The target is the UPF0179 protein EU534_00615, or possibly one domain of it, from an unclassified Candidatus Heimdallarchaeota archaeon. Its binding site spans loops, strands and short helices, mixing acidic side chains with nonpolar patches.

Target sequence: MVISLVPKAVAKEGYQFTHLGGTETCKSCKFISVCVNSLEIGSTYEIIKVREKEHSCLIDDGLMVVCDLKEMNDLLTVKFQKFLDDVVITRKPIDCIEDLCENYDYCVSEKYALISKVKVLKNKGKIHCPLKYDLVLIEGKKITQ

The starting binder is a 76-residue minibinder that meets this site with two helices and the loop between them.

Starting sequence: SEEIIRELIRLYKAYVARAPKILAMLREQLEKKDYGPSPFPELRGGSEEGVQMDIAHVEFHAKIIKKLIKDLEKKL

This is the structural model for those sequences.
Amino acid sequence: MVISLVPKAVAKEGYQFTHLGGTETCKSCKFISVCVNSLEIGSTYEIIKVREKEHSCLIDDGLMVVCDLKEMNDLLTVKFQKFLDDVVITRKPIDCIEDLCENYDYCVSEKYALISKVKVLKNKGKIHCPLKYDLVLIEGKKITQ
Amino acid sequence: SEEIIRELIRLYKAYVARAPKILAMLREQLEKKDYGPSPFPELRGGSEEGVQMDIAHVEFHAKIIKKLIKDLEKKL
Repeated sequence: MVISLVPKAVAKEGYQFTHLGGTETCKSCKFISVCVNSLEIGSTYEIIKVREKEHSCLIDDGLMVVCDLKEMNDLLTVKFQKFLDDVVITRKPIDCIEDLCENYDYCVSEKYALISKVKVLKNKGKIHCPLKYDLVLIEGKKITQ
Repeated sequence: SEEIIRELIRLYKAYVARAPKILAMLREQLEKKDYGPSPFPELRGGSEEGVQMDIAHVEFHAKIIKKLIKDLEKKL
């Protein structure tokens, strides 16, 4: 469990987001330690509790609210392999032009460009790819080095 | 590495190009009162409030990503 700041407009229990890090503007923010540095870049979090304390954000005109967060496993695509259970995969972003594809965010999401190695926890099966790639959706745990 | 930076910029620009298309679809859902579940993994749908939250999510992330692109380009 970790505490951070989330935009008030989306601050509800069960909301999930991926942390991309802070911008250069965030270096001037007195809340950078709790807002940005408390979270791991490329990790997905779920709100488990919304607290009452609110702060302004230097980047956005809205309010940020203090939340308790839980780190989530990642959902991403990998190329089909016969044996994926408990395998560590080195992942590279997939070059895809189908930007309205339902699975786009599993394949080419900017968040997964930050994940180079993942341990496969669950094989969720093949997915449809308009470009006819042989892809499997997995639930995995990123490995930091 | 410069290669990783260039790849991040490419992916972030792809998100920025997608965002107006996704926002247009979400706003049409509000106009038509079509609140089905979202086909996109990070979006919820399901109600007027759910679609409004999805719009806020996309707008905020697009704003952050645009700034991250500028920050990354300075490192090249």

All structures and shifts in binding described here come from a computational model that evaluates predicted interfaces, and none is measured. Every change is made in the binder, on the current lead, which is initially the starting design.

## Candidate 1

The changes are Pro41→Tyr in the loop and Glu49→Asn and Lys63→Ser in the second helix. Pro41 rests on target Asp105 and Tyr106, while Glu49 and Lys63 form salt bridges with target Lys12 and Asp60. Predicted affinity falls, and the changes are dropped. Tyr41 keeps only the contact with target Tyr106, and neither Asn49 nor Ser63 finds a steady partner. The lost charge pairs may contribute.

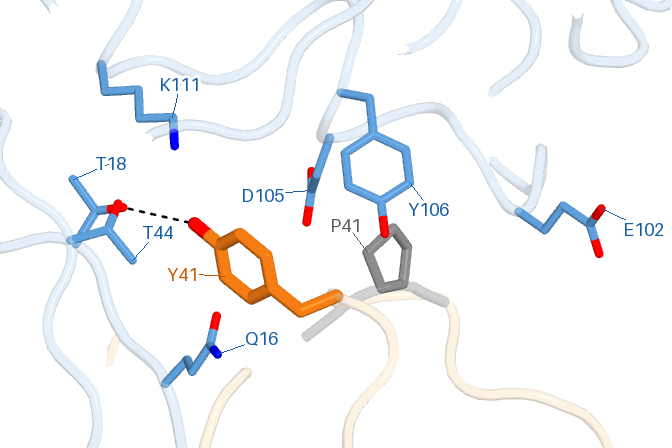
Pro41→Tyr near target Asp105 and Tyr106, with the old side chain gray, the new one orange and target residues blue. Dashes in these pictures mark polar contacts in a single prediction; a bond that most other predictions lack is treated as absent in the text.

## Candidate 2

Glu7→Trp and Lys21→Arg alter first-helix residues that meet target Pro93 and the Asp99–Leu100 pair, respectively. Lys63→Leu replaces the partner of target Ile59 and Asp60. The modelled interaction is about as strong as before, so the lead stays. Trp7 adds target Ala113, Arg21 preserves the salt bridge to Asp99, and Leu63 keeps Ile59 but loses Asp60. Gains and losses may cancel.

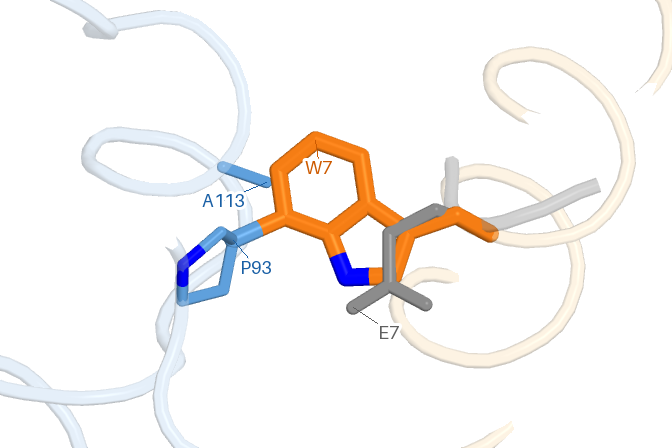
Glu7→Trp beside target Pro93 and Ala113.

## Candidate 3

This candidate combines Tyr12→His, Glu42→Phe and Ile64→Leu. Tyr12 lies against target Glu110, Glu42 in the loop grazes target Thr18, and Ile64 contacts target Ile59. It is predicted to bind better and becomes the current lead with all three changes. His12 stays on target Glu110, Phe42 settles against target Gln16 and Thr44, and Leu64 makes only light contact. An aromatic ring covering the strand surface is a plausible source of the gain, though it is not tested alone.

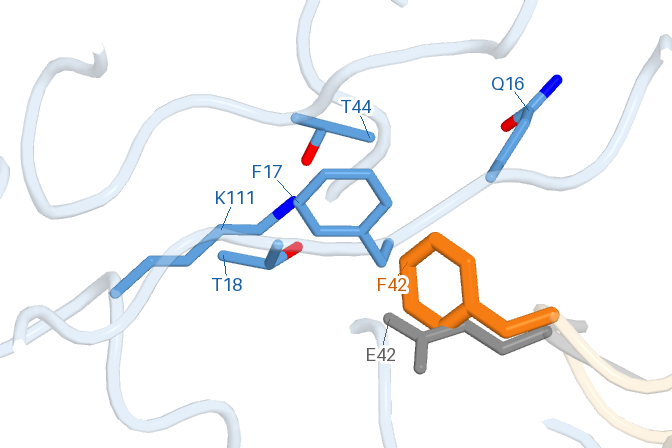
Glu42→Phe near target Gln16, Thr18 and Thr44.

## Candidate 4

Here the changes are Leu11→Met, Arg18→Lys and Leu68→Met. Leu11 touches target Pro93 and Glu110, and Leu68 touches target Thr23. Arg18 hydrogen-bonds to the target's Asp99 backbone, lies against Tyr104 and forms a salt bridge with Asp105. The modelled interaction gets weaker, and the lead is unchanged. Both methionines shift to neighbouring target residues, while Lys18 only skims its site. Lysine keeps the charge but may lack the reach and branched hydrogen bonding of arginine.

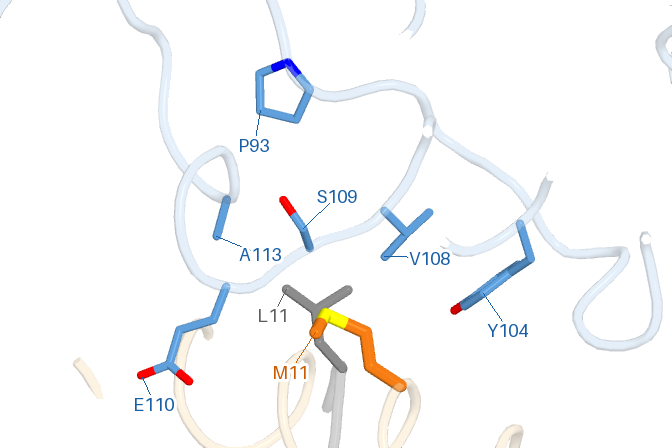
Leu11→Met among target Pro93, Val108, Ser109 and Glu110.

## Candidate 5

Leu11→Phe comes with Phe40→His and Asp71→Ile. The original residues contact target Pro93 and Glu110, Glu102, and Glu24, respectively, with Asp71 hydrogen-bonding to the backbone. Predicted affinity falls sharply, and the candidate is discarded. The model cannot place this binder reliably, so its contacts offer no explanation.

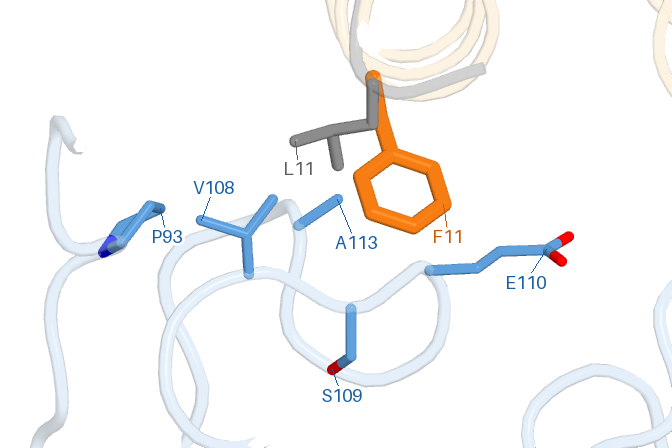
Leu11→Phe near target Pro93 and Glu110.

## Candidate 6

Arg44→Leu alone replaces a loop residue that hydrogen-bonds to the backbone of target Gly14. The candidate is predicted to bind worse, so arginine stays. Leu44 has no lasting contact with the target, probably because its shorter, nonpolar side chain cannot donate that bond.

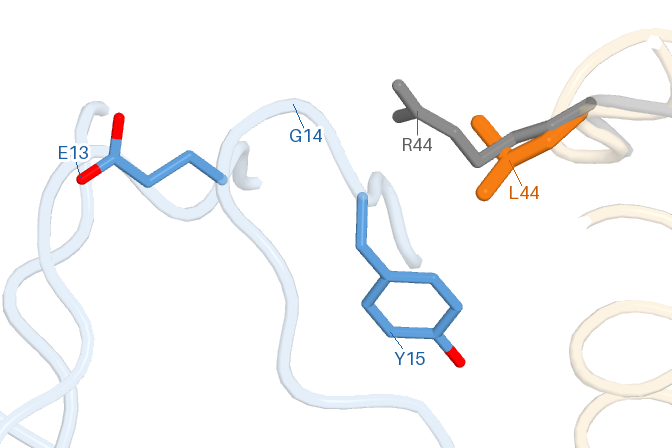
Arg44→Leu beside target Glu13, Gly14 and Tyr15.

## Candidate 7

Arg44→Leu is now joined by Phe42→Asn and Leu64→Ile. Arg44 bonds to the target backbone, Phe42 covers target Gln16 and Thr44, and Leu64 sits loosely near target Ile59. The modelled interaction gets much weaker, and none of the changes is kept. Leu44 again lacks a partner, Asn42 makes only glancing contacts, and Ile64 regains target Ile59. The loss exceeds that of Arg44→Leu alone, which is consistent with a role for the ring at position 42, although position 64 also differs.

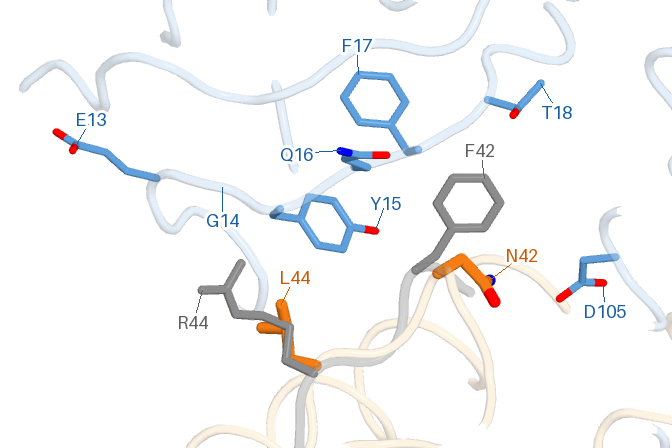
Phe42→Asn and Arg44→Leu along target Glu13 to Thr18.

## Candidate 8

The changes are Ala14→Val, Phe40→Glu and Met53→Gly. Ala14 brushes target Tyr104, Phe40 rests on target Glu102, and Met53 lies against target Val10 and Lys12. A large fall in predicted affinity leaves the lead in place. Val14 meets target Tyr104 more fully, but Glu40 puts negative charge near target Asp105, whose salt bridge with binder Arg18 disappears. Gly53 gives up most of its contact and may also destabilize the helix.

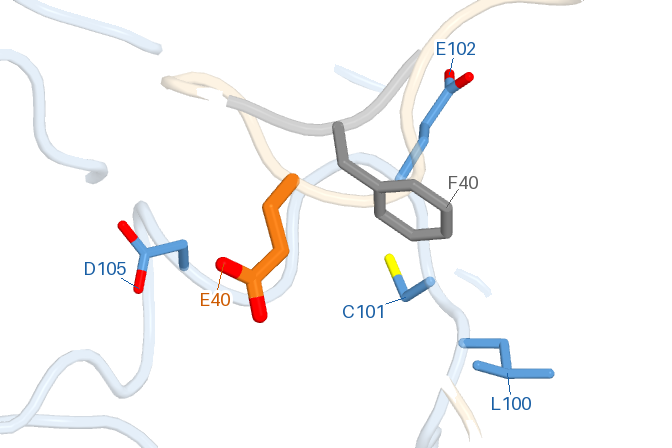
Phe40→Glu near target Glu102 and Asp105.

## Candidate 9

Arg10→Leu alters a first-helix residue that pairs with target Asp95 in the starting design but has no steady partner in the current lead. Predicted affinity holds about level, and the change is not adopted. Leu10 makes no steady contact either, suggesting that this position contributes little.

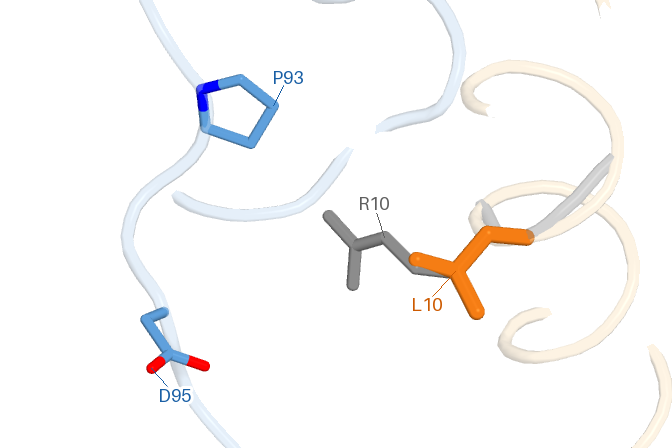
Arg10→Leu near target Pro93 and Asp95.

## Candidate 10

Ile65→Arg replaces a second-helix residue that lies against target Leu20. The modelled interaction gets stronger, and this candidate becomes the current lead. Arg65 retains target Leu20 and adds a salt bridge with target Glu110, while binder His12 also comes to touch Leu20. Arginine seems suited to this mixed surface because its hydrocarbon stem can cover the leucine while its charged tip reaches the glutamate.

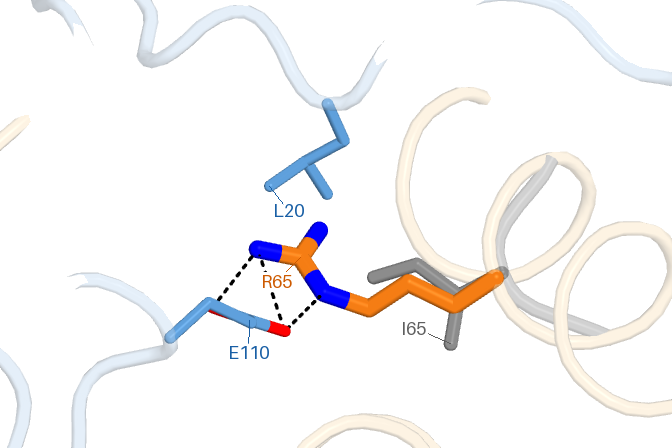
Ile65→Arg beside target Leu20 and Glu110.

## Candidate 11

Leu8→Ala, His12→Phe and Arg18→Leu all lie in the first helix. Leu8 covers target Glu110, Ala113 and Leu114. His12 touches target Leu20 and hydrogen-bonds to Glu110, while Arg18 engages target Asp99, Tyr104 and Asp105. The candidate is predicted to bind far worse and is set aside. Ala8 hardly reaches the target, Phe12 loses the hydrogen bond, and Leu18 keeps only target Tyr104. Lost polar bonds and lost nonpolar coverage could both contribute.

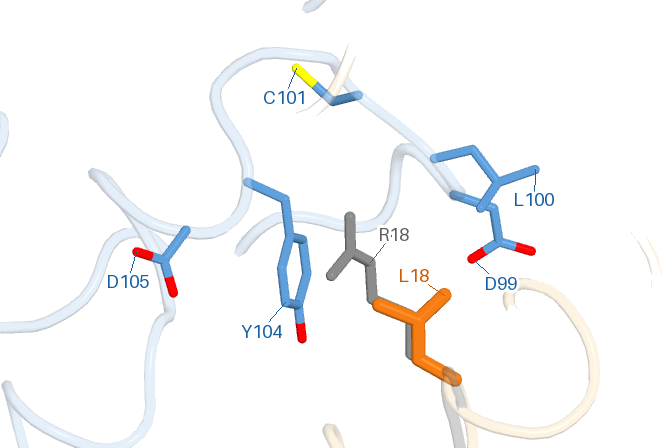
Arg18→Leu near target Asp99, Tyr104 and Asp105.

## Candidate 12

Arg18→Leu recurs with Arg65→Tyr and Lys67→Arg. Arg18 and Arg65 form salt bridges with target Asp105 and Glu110, and Lys67 lies along target Thr23 and Ile59. Predicted affinity falls steeply, so the lead stands. Arg67 preserves the lysine's contacts, but Leu18 makes only faint contact and Tyr65 keeps just target Leu20. Removing positive charge opposite these acidic residues is the likely cost.

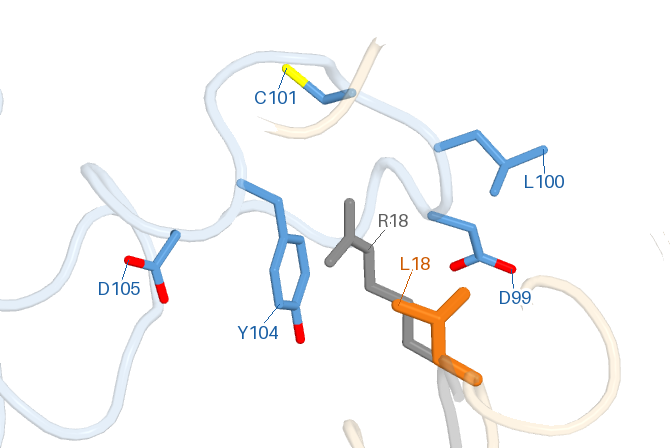
Arg18→Leu facing target Asp99, Leu100 and Asp105.

## Candidate 13

This candidate carries Leu11→Gln, Phe40→Lys and Arg65→Ile. Leu11 contacts target Pro93, Ser109 and Glu110, Phe40 covers target Leu100 and Glu102, and Arg65 spans target Leu20 and Glu110. The modelled interaction gets far weaker, and the changes are dropped. Gln11 shifts to target Val108, Lys40 trades its packing for a hydrogen bond to the target's Cys101 backbone, and Ile65 loses the salt bridge. Reversing the gain of candidate 10 probably explains part of the loss.

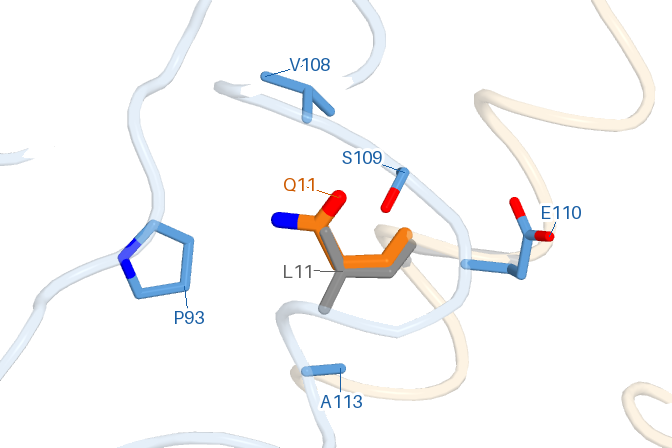
Leu11→Gln among target Pro93, Val108 and Glu110.

## Candidate 14

Phe40→Tyr and Pro41→His alter loop residues that together cover target Leu100, Glu102, Asp105 and Tyr106. Asp71→Thr replaces an acidic residue close to target Glu24. The candidate is predicted to bind worse and is not kept. Tyr40 moves to target Asp105, His41 hydrogen-bonds to target Tyr106 and the Glu102 backbone, and Thr71 keeps the backbone bond without the like charge. These apparent benefits may be outweighed by losing the proline's rigidity and the original loop packing.

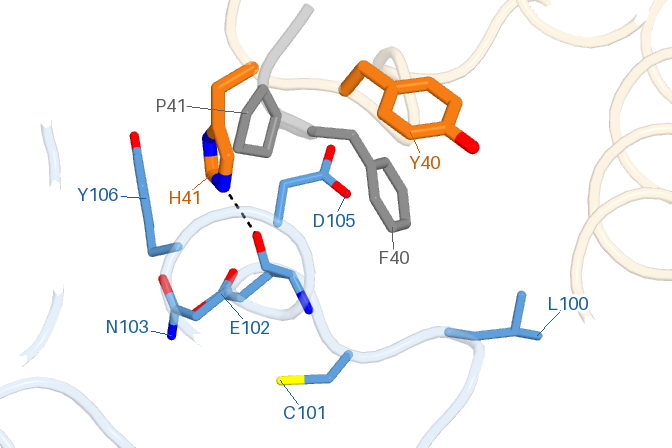
Pro41→His and Phe40→Tyr near target Glu102, Asp105 and Tyr106.

## Candidate 15

The changes are Ala14→Val, Ile22→Pro and Lys67→Phe. Ala14 lightly touches target Tyr104 and Val108, Ile22 grazes target Asp99 and Leu100, and Lys67 contacts target Thr23 and Ile59. Predicted affinity falls, and the lead is retained. Val14 and Phe67 keep the same partners, whereas Pro22 loses contact. Proline may distort the first helix, since neighbouring Lys21 also stops lying against target Asp99.

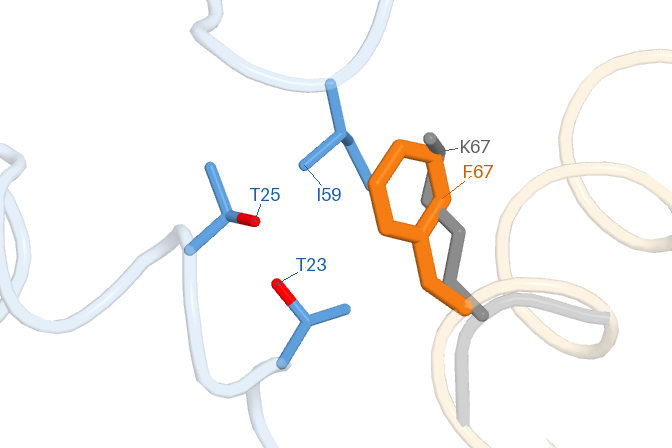
Lys67→Phe beside target Thr23 and Ile59.

## Candidate 16

Ile4→Val shortens a residue near the binder's N-terminus that just reaches target Ala113. The modelled interaction is essentially unchanged, and isoleucine stays. Val4 only brushes target Arg91 and Ala113, as would be expected at the rim of the interface.

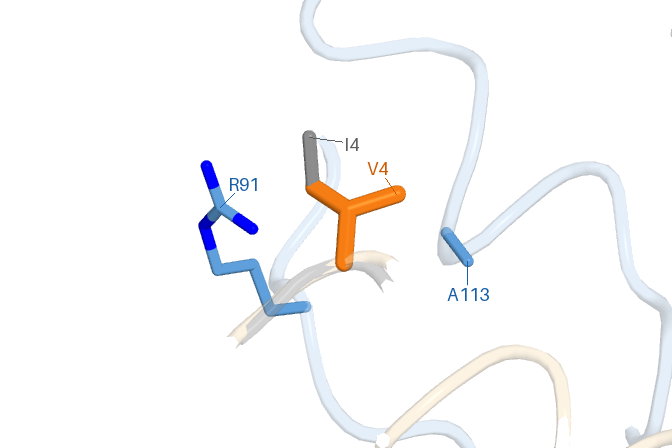
Ile4→Val near target Arg91 and Ala113.

## Candidate 17

Arg65→His alone replaces the residue that covers target Leu20 and pairs with Glu110. The candidate is predicted to bind worse, so the change is not adopted. His65 touches both target residues and hydrogen-bonds to Glu110, but the salt bridge is gone, as is the bond from binder His12. A mostly neutral ring seems a poor substitute for a full positive charge here.

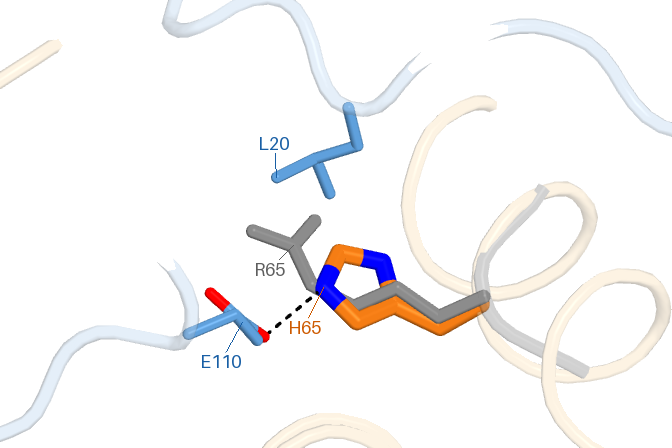
Arg65→His beside target Leu20 and Glu110.

## Candidate 18

Glu7→Ser changes a first-helix residue in light contact with target Pro93 and Ala113. Predicted affinity falls sharply, and the lead stands. Ser7 skims target Ala113 and Leu114, which binder Leu8 no longer covers, while binder Glu3 and Ile4 move onto Leu114. The glutamate's own contacts do not explain so large a loss. Since tryptophan was tolerated in candidate 2, a small side chain that favours helices poorly may let this end of the helix shift.

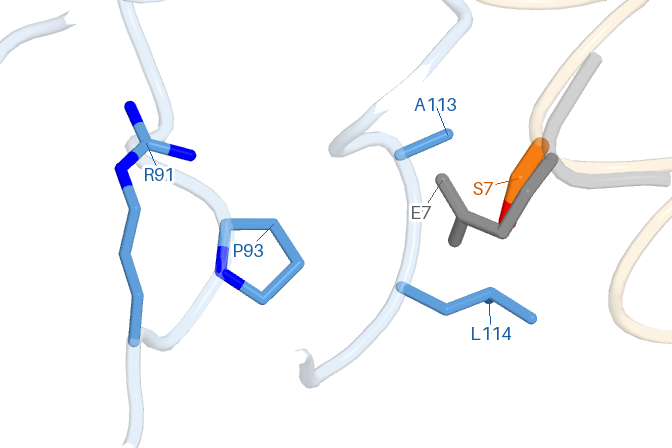
Glu7→Ser near target Pro93, Ala113 and Leu114.

## Overall result

The best design is candidate 10, which carries Tyr12→His, Glu42→Phe, Ile64→Leu and Ile65→Arg. It has a confidently modelled interface and is predicted to bind far better than the starting design.

Final sequence: SEEIIRELIRLHKAYVARAPKILAMLREQLEKKDYGPSPFPFLRGGSEEGVQMDIAHVEFHAKLRKKLIKDLEKKL

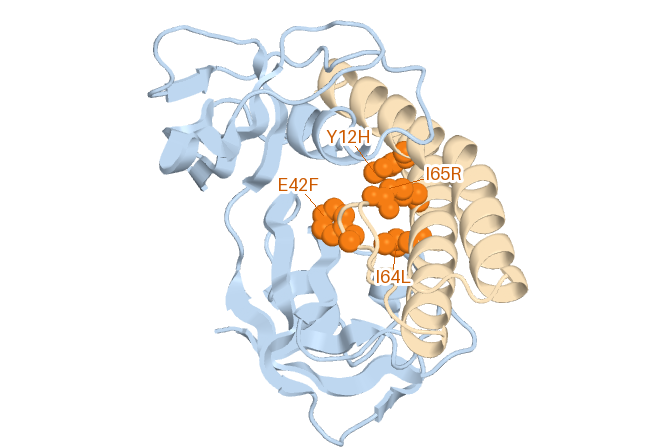
The whole final complex, with the target pale blue, the binder pale orange and side chains that differ from the start as orange spheres.

## What the target wants

The predictions favour long, positively charged side chains opposite the target's acidic residues. The clearest case is binder Arg65, which spans target Leu20 and Glu110, with binder His12 bonding to the same glutamate. Binder Arg18 and Lys21 serve the target's Asp99 and Asp105, and Arg44 donates a hydrogen bond to the target backbone around Glu13 and Gly14.

They also favour keeping binder Leu8 and Leu11 over the target surface from Pro93 to Leu114, Phe40 and Pro41 against target Leu100 to Tyr106, Phe42 on target Gln16 and Thr44, and Met53 on target Val10 and Lys12. Support for these positions, and for 12, 18 and 21, comes from contacts and combined changes, so it is less certain. Binder His57 and His61, which hydrogen-bond to target Tyr15, and Phe60, on target Pro7, are never varied.

Binder positions 4 and 10 appear tolerant of the changes tried. The predictions argue against replacing the arginines at 18, 44 and 65 with uncharged residues, placing negative charge near target Asp105, and putting serine at binder position 7. Proline or glycine within the binder's helices is probably best avoided too.